# Substitutions in a nanobody designed against a Nocardia restriction endonuclease

Target, a Nocardia restriction endonuclease or one domain of it: MNTVPLSDATTQHIQLELLRRAGFNAFDGHRVAASLERHEDLWLAACMDRLGVTWRHDPERLPSGSLIKLRDLRGNHWNADTLFVLTDNRYQARTVARLAVEERWHPDDITVHTDEEAADALGMGHHTHGLVSLWWD

Starting nanobody (VHH): EVKLVESGGGLVQPGGSLRLSCAASGFTVSDYYMGWYRQTPGKQRDLVADIFASGITLYGDSVKGRFTISRDNTKNTVYLQMNSLKPEDTAVYYCARSEFYADESDNYWGQGTQVTVSS

This is the structural model for those sequences.
């Protein structure tokens, strides 16, 4: 891959670079990004985030831990814990989940979302895509 | 001939348990990805649980912690243990065999078994 000025990189390429910088402890962002790059025809979009834990009793509070990714930018890290992968359909999302196991991404939790869960989370009331979430502790 | 026969469905109270079985013939279950899916009227089949040839398992979010997929290679059978059942779990449950790429056209399906959770 040639060096590309940041202003010329696609948003998806920038997301993969953030993923590479998400590594801490057991998470290996270089391995995961390389796997995704080798199987580009399997997925539509991928990004990593940290949603945190919502306060049941106080929805106005920011989710606990959600801004750890902001705290750690000064150290050139994207300290996120969840990879979201968008696919054409739920079967391709299942294939991504299988890929994660076969290529040893070592997630602590993998969720292949139902069509309804995916559509809701994506804000798509009538379109169905596959969505898989992979989480590292 | 590849054949999958589901059994063990029925009527159960909320909070109850059921164990589904999928007896396979014509292939060895441990060589493939085996899964349980469920379908309610008017909706597509949703993944409930997947068991890899390696034995590693995956679950749908709504059943995680309550359902367990397993297999018995000596009986060539895949199981779904369903605990803490909820009315939302009411569906026809299907067993499926698939390859690494989960192409819908490559899946082999059983005929399904009805699970009804109601008071």
């Amino acid at each position: 891959m040639n060096t590309v000025p940041l202003s010329d990189a696609t948003t998806q390429h920038i997301q993969l670079e953030l993923l590479r910088r998400a590594g801490f402890n057991a998470f290996d962002g270089h391995r995961v990004a390389a796997s995704l790059e080798r199987h580009e025809d399997l997925w539509l979009a991928a990004c990593m985030d940290r949603l945190g834990v919502t306060w049941r009793h106080d929805p106005e509070r920011l989710p606990s831990g959600s801004l750890i990714k902001l705290r750690d930018l000064r150290g050139n890290h994207w300290n996120a814990d969840t990879l979201f992968v968008l696919t054409d359909n739920r079967y391709q999302a299942r294939t991504v989940a299988r890929l994660a196991v076969e290529e040893r991404w070592h997630p602590d939790d993998i969720t292949v979302h139902t069509d309804e869960e995916a559509a809701d989370a994506l804000g798509m009331g009538h379109h169905t895509h596959g969505l898989v979430s992979l989480w590292w502790d | 001939e590849v054949k999958l026969v589901e059994s063990g469905g029925g009527l159960v109270q909320p909070g109850g348990s059921l164990r589904l079985s999928c007896a396979a013939s014509g292939f060895t279950v441990s060589d493939y990805y085996m899964g349980w899916y469920r379908q309610t009227p008017g909706k597509q089949r949703d993944l409930v649980a997947d068991i890899f040839a390696s034995g590693i398992t995956l679950y749908g979010d709504s059943v995680k912690g309550r359902f367990t997929i397993s297999r018995d290679n000596t009986k060539n059978t895949v199981y779904l243990q369903m605990n803490s059942l909820k009315p939302e779990d009411t569906a026809v449950y299907y067993c499926a065999r698939s390859e690494f790429y989960a192409d819908e056209s490559d899946n082999y399906w059983g005929q399904g078994t009805q699970v009804t959770v109601s008071s």

The site considered here centred on a target helix bearing Arg90, Tyr91, Arg94, Thr95, Ala97, Arg98, Leu99, Val101 and Glu102. It also took in target His39, Leu42 and Asn89, the strand from Asp109 to Val112, and Thr114 to Glu116. Residues were numbered sequentially along each chain, without an antibody numbering scheme.

All structures and binding outcomes below were computed predictions, not measurements. Each mutant was made from, and compared with, the best design so far, termed the incumbent. The first incumbent, the starting nanobody, could not be placed reliably on the target.

## 1. F100P

The predicted affinity conferred by F100P trailed that of the incumbent. Neither design had a well-defined binding mode, so contacts could not explain the result. Proline removes an aromatic ring and restricts the backbone, and either change may have disfavored this CDR3 substitution.

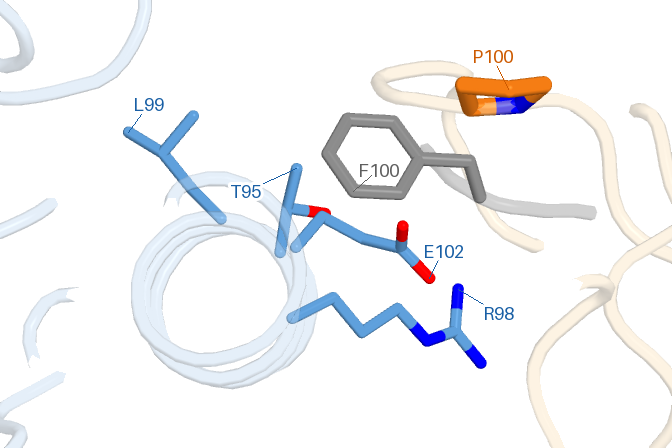
F100P is shown with the old side chain in gray, the new one in orange, and target Thr95, Arg98, Leu99 and Glu102 in blue. Here and below, any dashes link polar atoms that lie close in one sampled model; some don't hold up in repeat predictions, and the text doesn't count them.

## 2. Y101Q+A102F

The Y101Q+A102F mutant was built from the incumbent and was predicted to be the weaker binder. It shifted an aromatic ring one place along CDR3 and left a polar amide behind. Its placement remained uncertain, and the effects of the substitutions could not be separated.

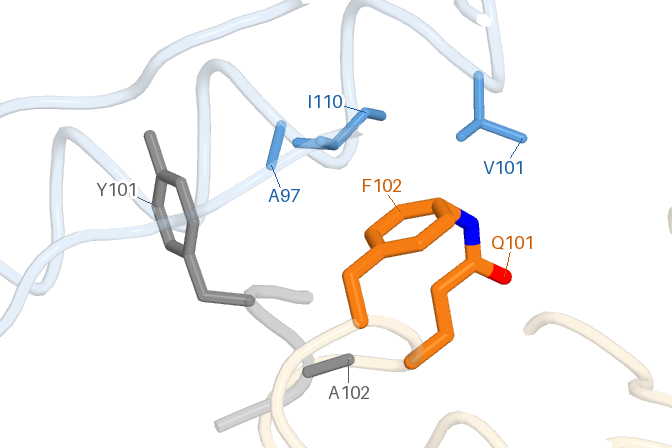
Y101Q+A102F is shown with target Ala97, Val101 and Ile110, the old binder superimposed on the new pose.

## 3. D50L+F100H

With D50L+F100H, the binder's modelled hold on the target was looser. CDR2 lost a negative charge and CDR3 received a more polar ring. No dependable complex emerged to show which mattered, and the starting design remained the incumbent.

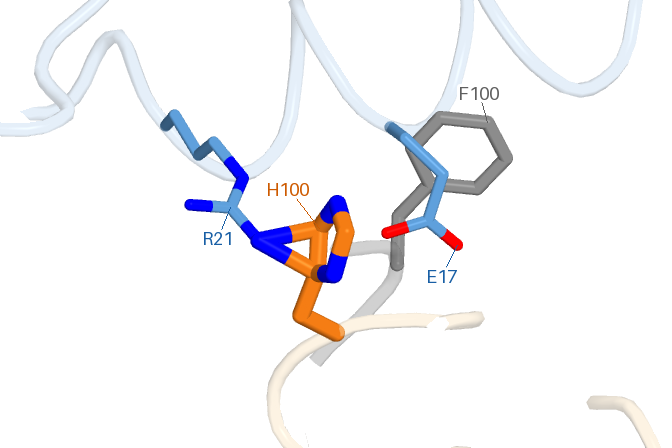
F100H is shown with target Glu17 and Arg21, the old binder superimposed on the new pose.

## 4. I56S+E99D

The I56S+E99D mutant was predicted to engage the target far more strongly than the incumbent did. A defined complex appeared, in which binder Ser56 in CDR2 grazed target Val101 and binder Asp99 in CDR3 formed a backbone hydrogen bond with target Arg98.

The smaller side chains may have let the loops settle against the helix, although neither substitution was tested alone. Both were carried forward.

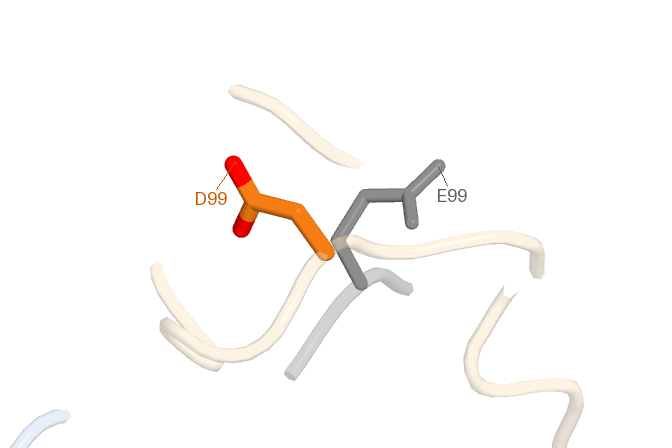
E99D is shown with no target residue near enough to be drawn.

## 5. Y101F

The computed consequence of Y101F for complex formation was a large loss. Binder Tyr101 had rested against target Leu42 and Thr95, whereas the mutant could no longer be positioned with confidence. Phenylalanine retains the ring, so that packing did not explain the loss, which suggested a polar role for the hydroxyl.

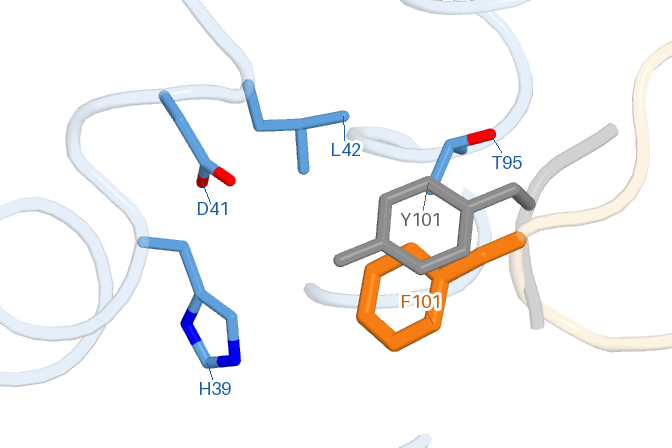
Y101F is shown with target His39, Asp41, Leu42 and Thr95.

## 6. F52M

The predicted affinity conferred by F52M fell below that of the incumbent. Binder Met52 in CDR2 lay against target Arg98, Val101 and Glu102, as Phe52 had, and binder Leu58 gained packing with target Val101. Since the partners of position 52 were unchanged, a flat, rigid ring probably covered them better than a flexible chain.

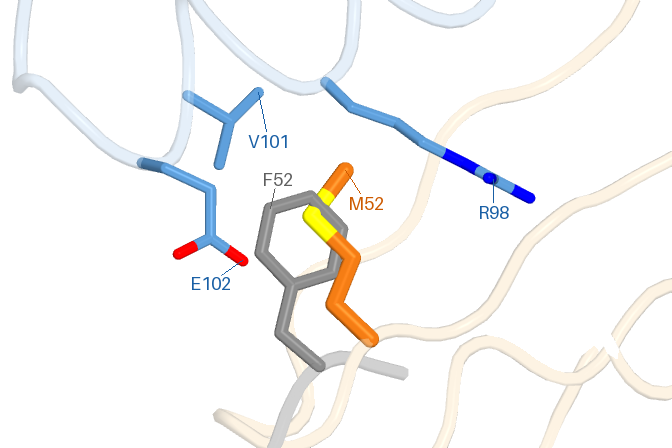
F52M is shown with target Arg98, Val101 and Glu102.

## 7. A53P

Built from the incumbent, the A53P mutant was modelled as the stronger binder. Neither alanine nor proline at this CDR2 position made a persistent target contact, so any benefit appeared indirect. Proline may have stiffened the loop that presented binder Phe52. The substitution was retained.

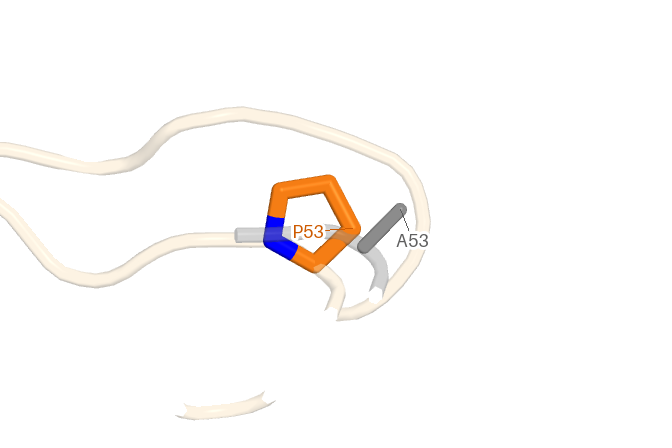
A53P is shown with no target residue within drawing distance.

## 8. F100L

The F100L substitution loosened the binder's predicted hold on the target. Binder Phe100 had packed against target Leu42, Thr95, Arg98 and Leu99. Leucine no longer reached Leu42, and its backbone hydrogen bond went to Thr95 instead of Arg98.

Elsewhere, binder Tyr37 gained a hydrogen bond to target Arg94, and binder Tyr101 gained one to target His39 along with packing on Thr95. Binder Ala102 lost its packing on target Arg94 and its backbone bond to Thr95. Amid these shifts, leucine's shorter reach was one plausible cause of the decline.

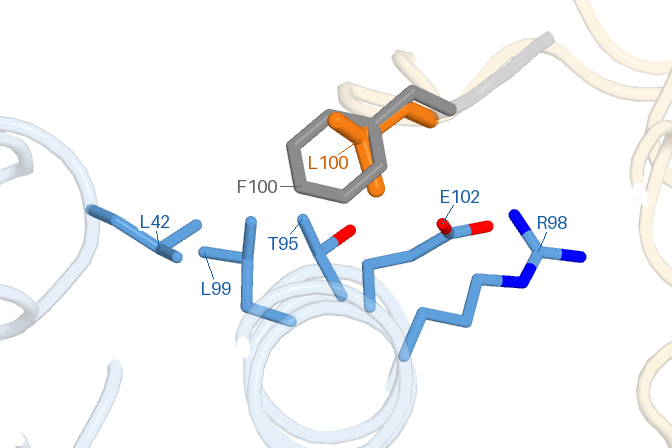
F100L is shown with target Leu42, Thr95, Arg98, Leu99 and Glu102.

## 9. L58I

The L58I mutant engaged the target more strongly in the prediction than the incumbent did. Binder Leu58 in CDR2 had packed against target Ala97 and Ile110, whereas isoleucine only brushed these and Arg94, Arg98 and Val101.

In the binder framework, Tyr37 gained packing with target Tyr91 and a hydrogen bond to Arg94, while binder Lys43 formed a salt bridge with target Glu116. Binder Gln44 lost its hydrogen bond to target Asp115, and binder Ala102 lost its packing on target Arg94 and backbone bond to Thr95. The β-branched side chain may thus have helped by reseating the nanobody. L58I was carried forward.

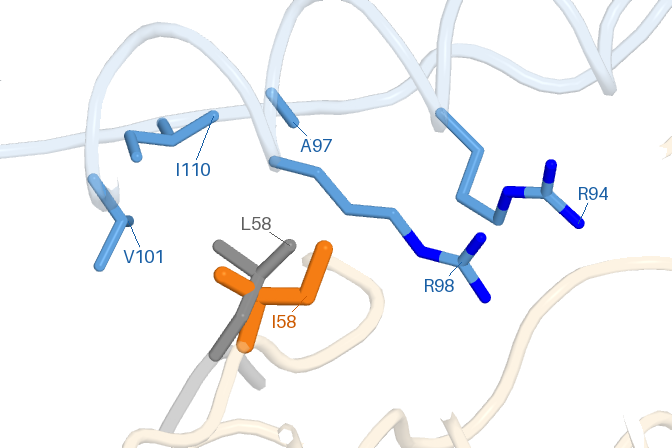
L58I is shown with target Arg94, Ala97, Arg98, Val101 and Ile110.

## 10. F100L in the Ile58 background

Applied to the new incumbent, F100L made essentially no difference to predicted complex formation. Binder Leu100 kept the backbone hydrogen bonds to target Thr95 and Arg98 and the packing on Arg98 and Leu99, but not on Thr95. Binder Asp61 came near the like-charged target Glu117.

In this incumbent, binder Phe100 already lacked packing with target Leu42, which may explain why leucine cost less than before. The incumbent was kept.

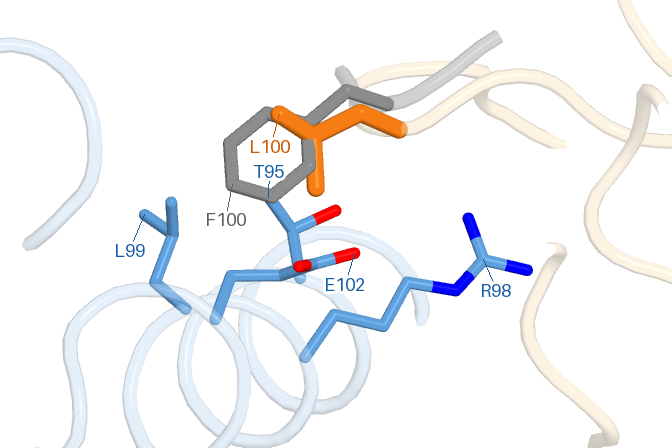
F100L is shown with target Thr95, Arg98, Leu99 and Glu102.

## 11. I58P+E104A

The predicted affinity conferred by I58P+E104A fell far short of the incumbent's. Binder Ile58 had lightly touched the target helix and Ile110, and binder Glu104 in CDR3 had lain against target Tyr91. The mutant had no reliable binding mode. Proline may have distorted the end of CDR2, alanine may have removed useful packing, or both.

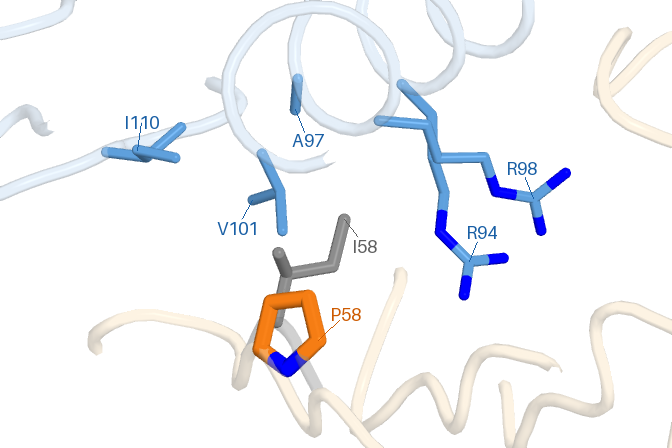
I58P is shown with target Arg94, Ala97, Arg98, Val101 and Ile110.

## 12. A102T

The A102T mutant, derived from the same incumbent, was computed to be the weaker binder. Binder Ala102 had made a backbone hydrogen bond to target Arg94. Threonine made only glancing contact with target Tyr91, Gln92, Arg94, Thr95 and Arg98, and binder Tyr37 lost its packing on target Tyr91. The added bulk probably hindered the close approach of CDR3.

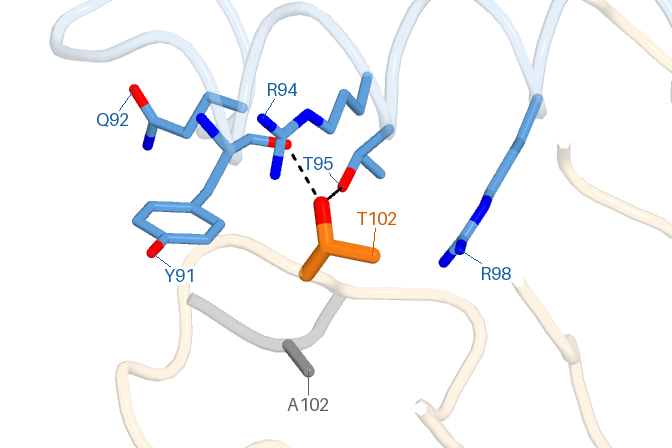
A102T is shown with target Tyr91, Gln92, Arg94, Thr95 and Arg98.

## 13. D50Y+D99R

With D50Y+D99R, the modelled hold on the target was much looser. Both binder aspartates had engaged target Arg98, Asp50 through a salt bridge and Asp99 through a backbone hydrogen bond. The mutant could not be placed reliably. Removing both acids and adding a positive charge likely made the binder inhospitable to that arginine, though the share of each substitution was unknown.

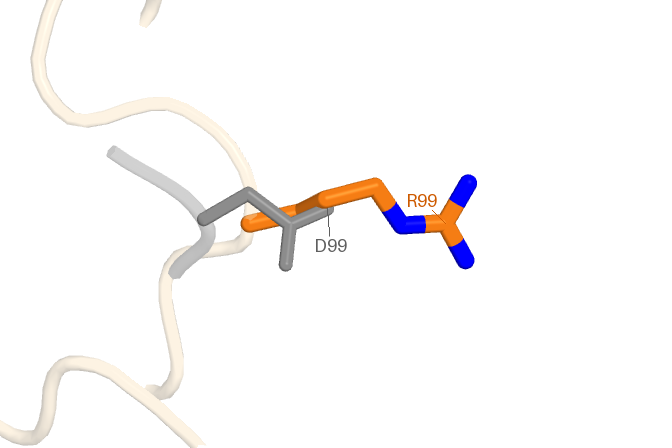
D99R is shown with the mutant superimposed on the earlier design's pose and no target residue near enough to be drawn.

## 14. F100W

The F100W mutant was predicted to engage the target far less strongly than the incumbent did. Binder Trp100 kept only its packing on target Thr95, losing that on Arg98 and Leu99 as well as the backbone hydrogen bonds.

Binder Tyr101 also lost its hydrogen bond to target His39 and its packing on Thr95, and binder Ala102 lost its backbone bond to target Arg94. The indole was apparently too large and displaced the neighboring stretch of CDR3.

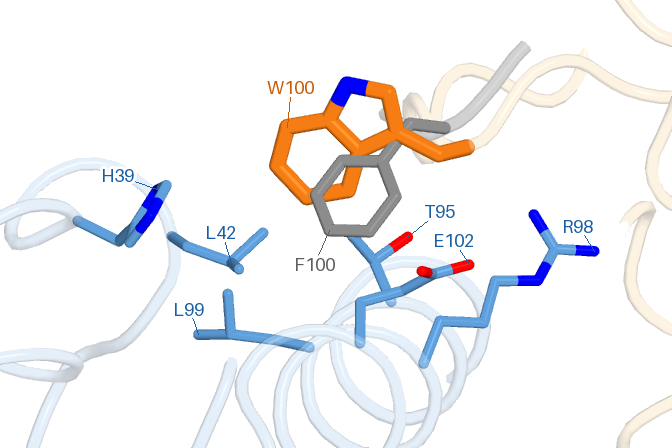
F100W is shown with target His39, Leu42, Thr95, Arg98, Leu99 and Glu102.

## 15. F52Y

For F52Y, the computed effect on complex formation was a loss. Binder Tyr52 still lay against target Arg98 and Val101, exchanged Glu102 for Ala97, and added a hydrogen bond to the Arg98 backbone. Binder Ser56 and Ile58 gained packing with target Val101 and Ile110, respectively.

However, binder Tyr37 left target Tyr91 and traded its hydrogen bond with Arg94 for packing, and binder Lys43 lost its salt bridge to target Glu116. Accommodating the hydroxyl may have drawn CDR2 inward at the framework's expense.

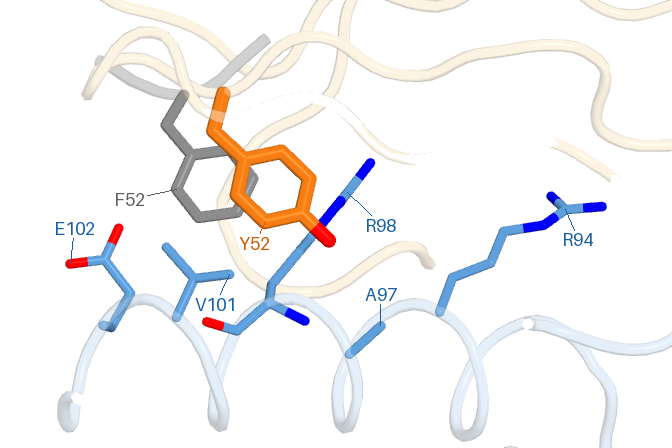
F52Y is shown with target Arg94, Ala97, Arg98, Val101 and Glu102.

## 16. F100Q

The predicted affinity conferred by F100Q trailed the incumbent's by a wide margin. Binder Phe100 had covered target Thr95, Arg98 and Leu99, with backbone hydrogen bonds to Thr95 and Arg98, but glutamine gave no well-defined complex. A polar amide was presumably a poor match for the nonpolar portions of those side chains.

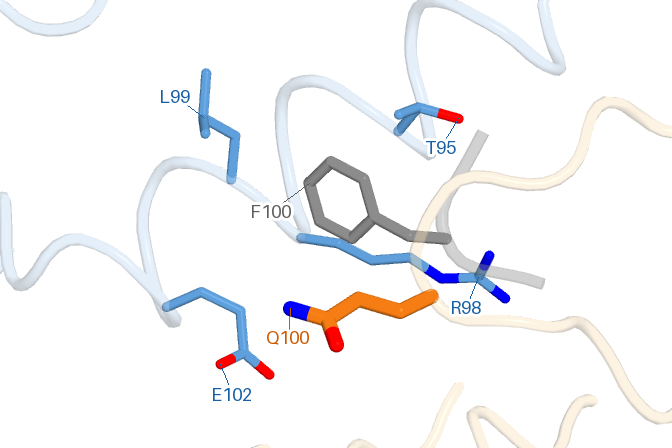
F100Q is shown with target Thr95, Arg98, Leu99 and Glu102.

## Final design and target preferences

The best design was mutant 9, which carried A53P+I56S+L58I+E99D. It had a confidently modelled interface and was predicted to bind far more strongly than the starting nanobody.

Final sequence: EVKLVESGGGLVQPGGSLRLSCAASGFTVSDYYMGWYRQTPGKQRDLVADIFPSGSTIYGDSVKGRFTISRDNTKNTVYLQMNSLKPEDTAVYYCARSDFYADESDNYWGQGTQVTVSS

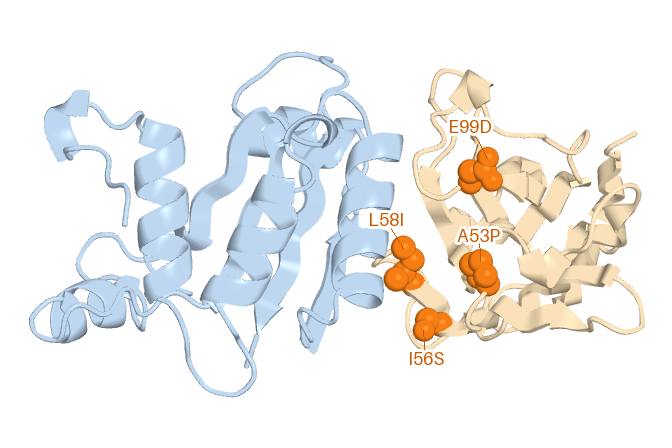
The whole final complex is shown with the target in pale blue, the binder in pale orange, and side chains differing from the start as orange spheres.

The predictions favored a binder that surrounded target Arg98, with a salt bridge from binder Asp50, hydrogen bonds from Ser98, Asp99 and Phe100, and packing from Tyr33, Phe52 and Phe100. Binder position 52 did best with phenylalanine. Position 100 called for a hydrophobic side chain of moderate size, with leucine matching phenylalanine in only one background. Tyrosine was preferred at 101, where it ultimately hydrogen-bonded to target His39, and the small alanine at 102.

Around this core, the models favored binder Pro53 and Ile58, probably for loop shape and seating, and Ser56 with Asp99 as a pair. The framework extended the interface, with binder Tyr37 meeting target Tyr91 and Arg94, and binder Lys43 and Lys64 forming salt bridges with target Glu116 and Asp109, respectively.

In the binder, the predictions argued against tryptophan, glutamine or proline at 100, removal of the hydroxyl at 101, threonine at 102, and methionine or tyrosine at 52. On the evidence of paired substitutions only, they also disfavored replacing the acids at 50 and 99, or combining proline at 58 with alanine at 104.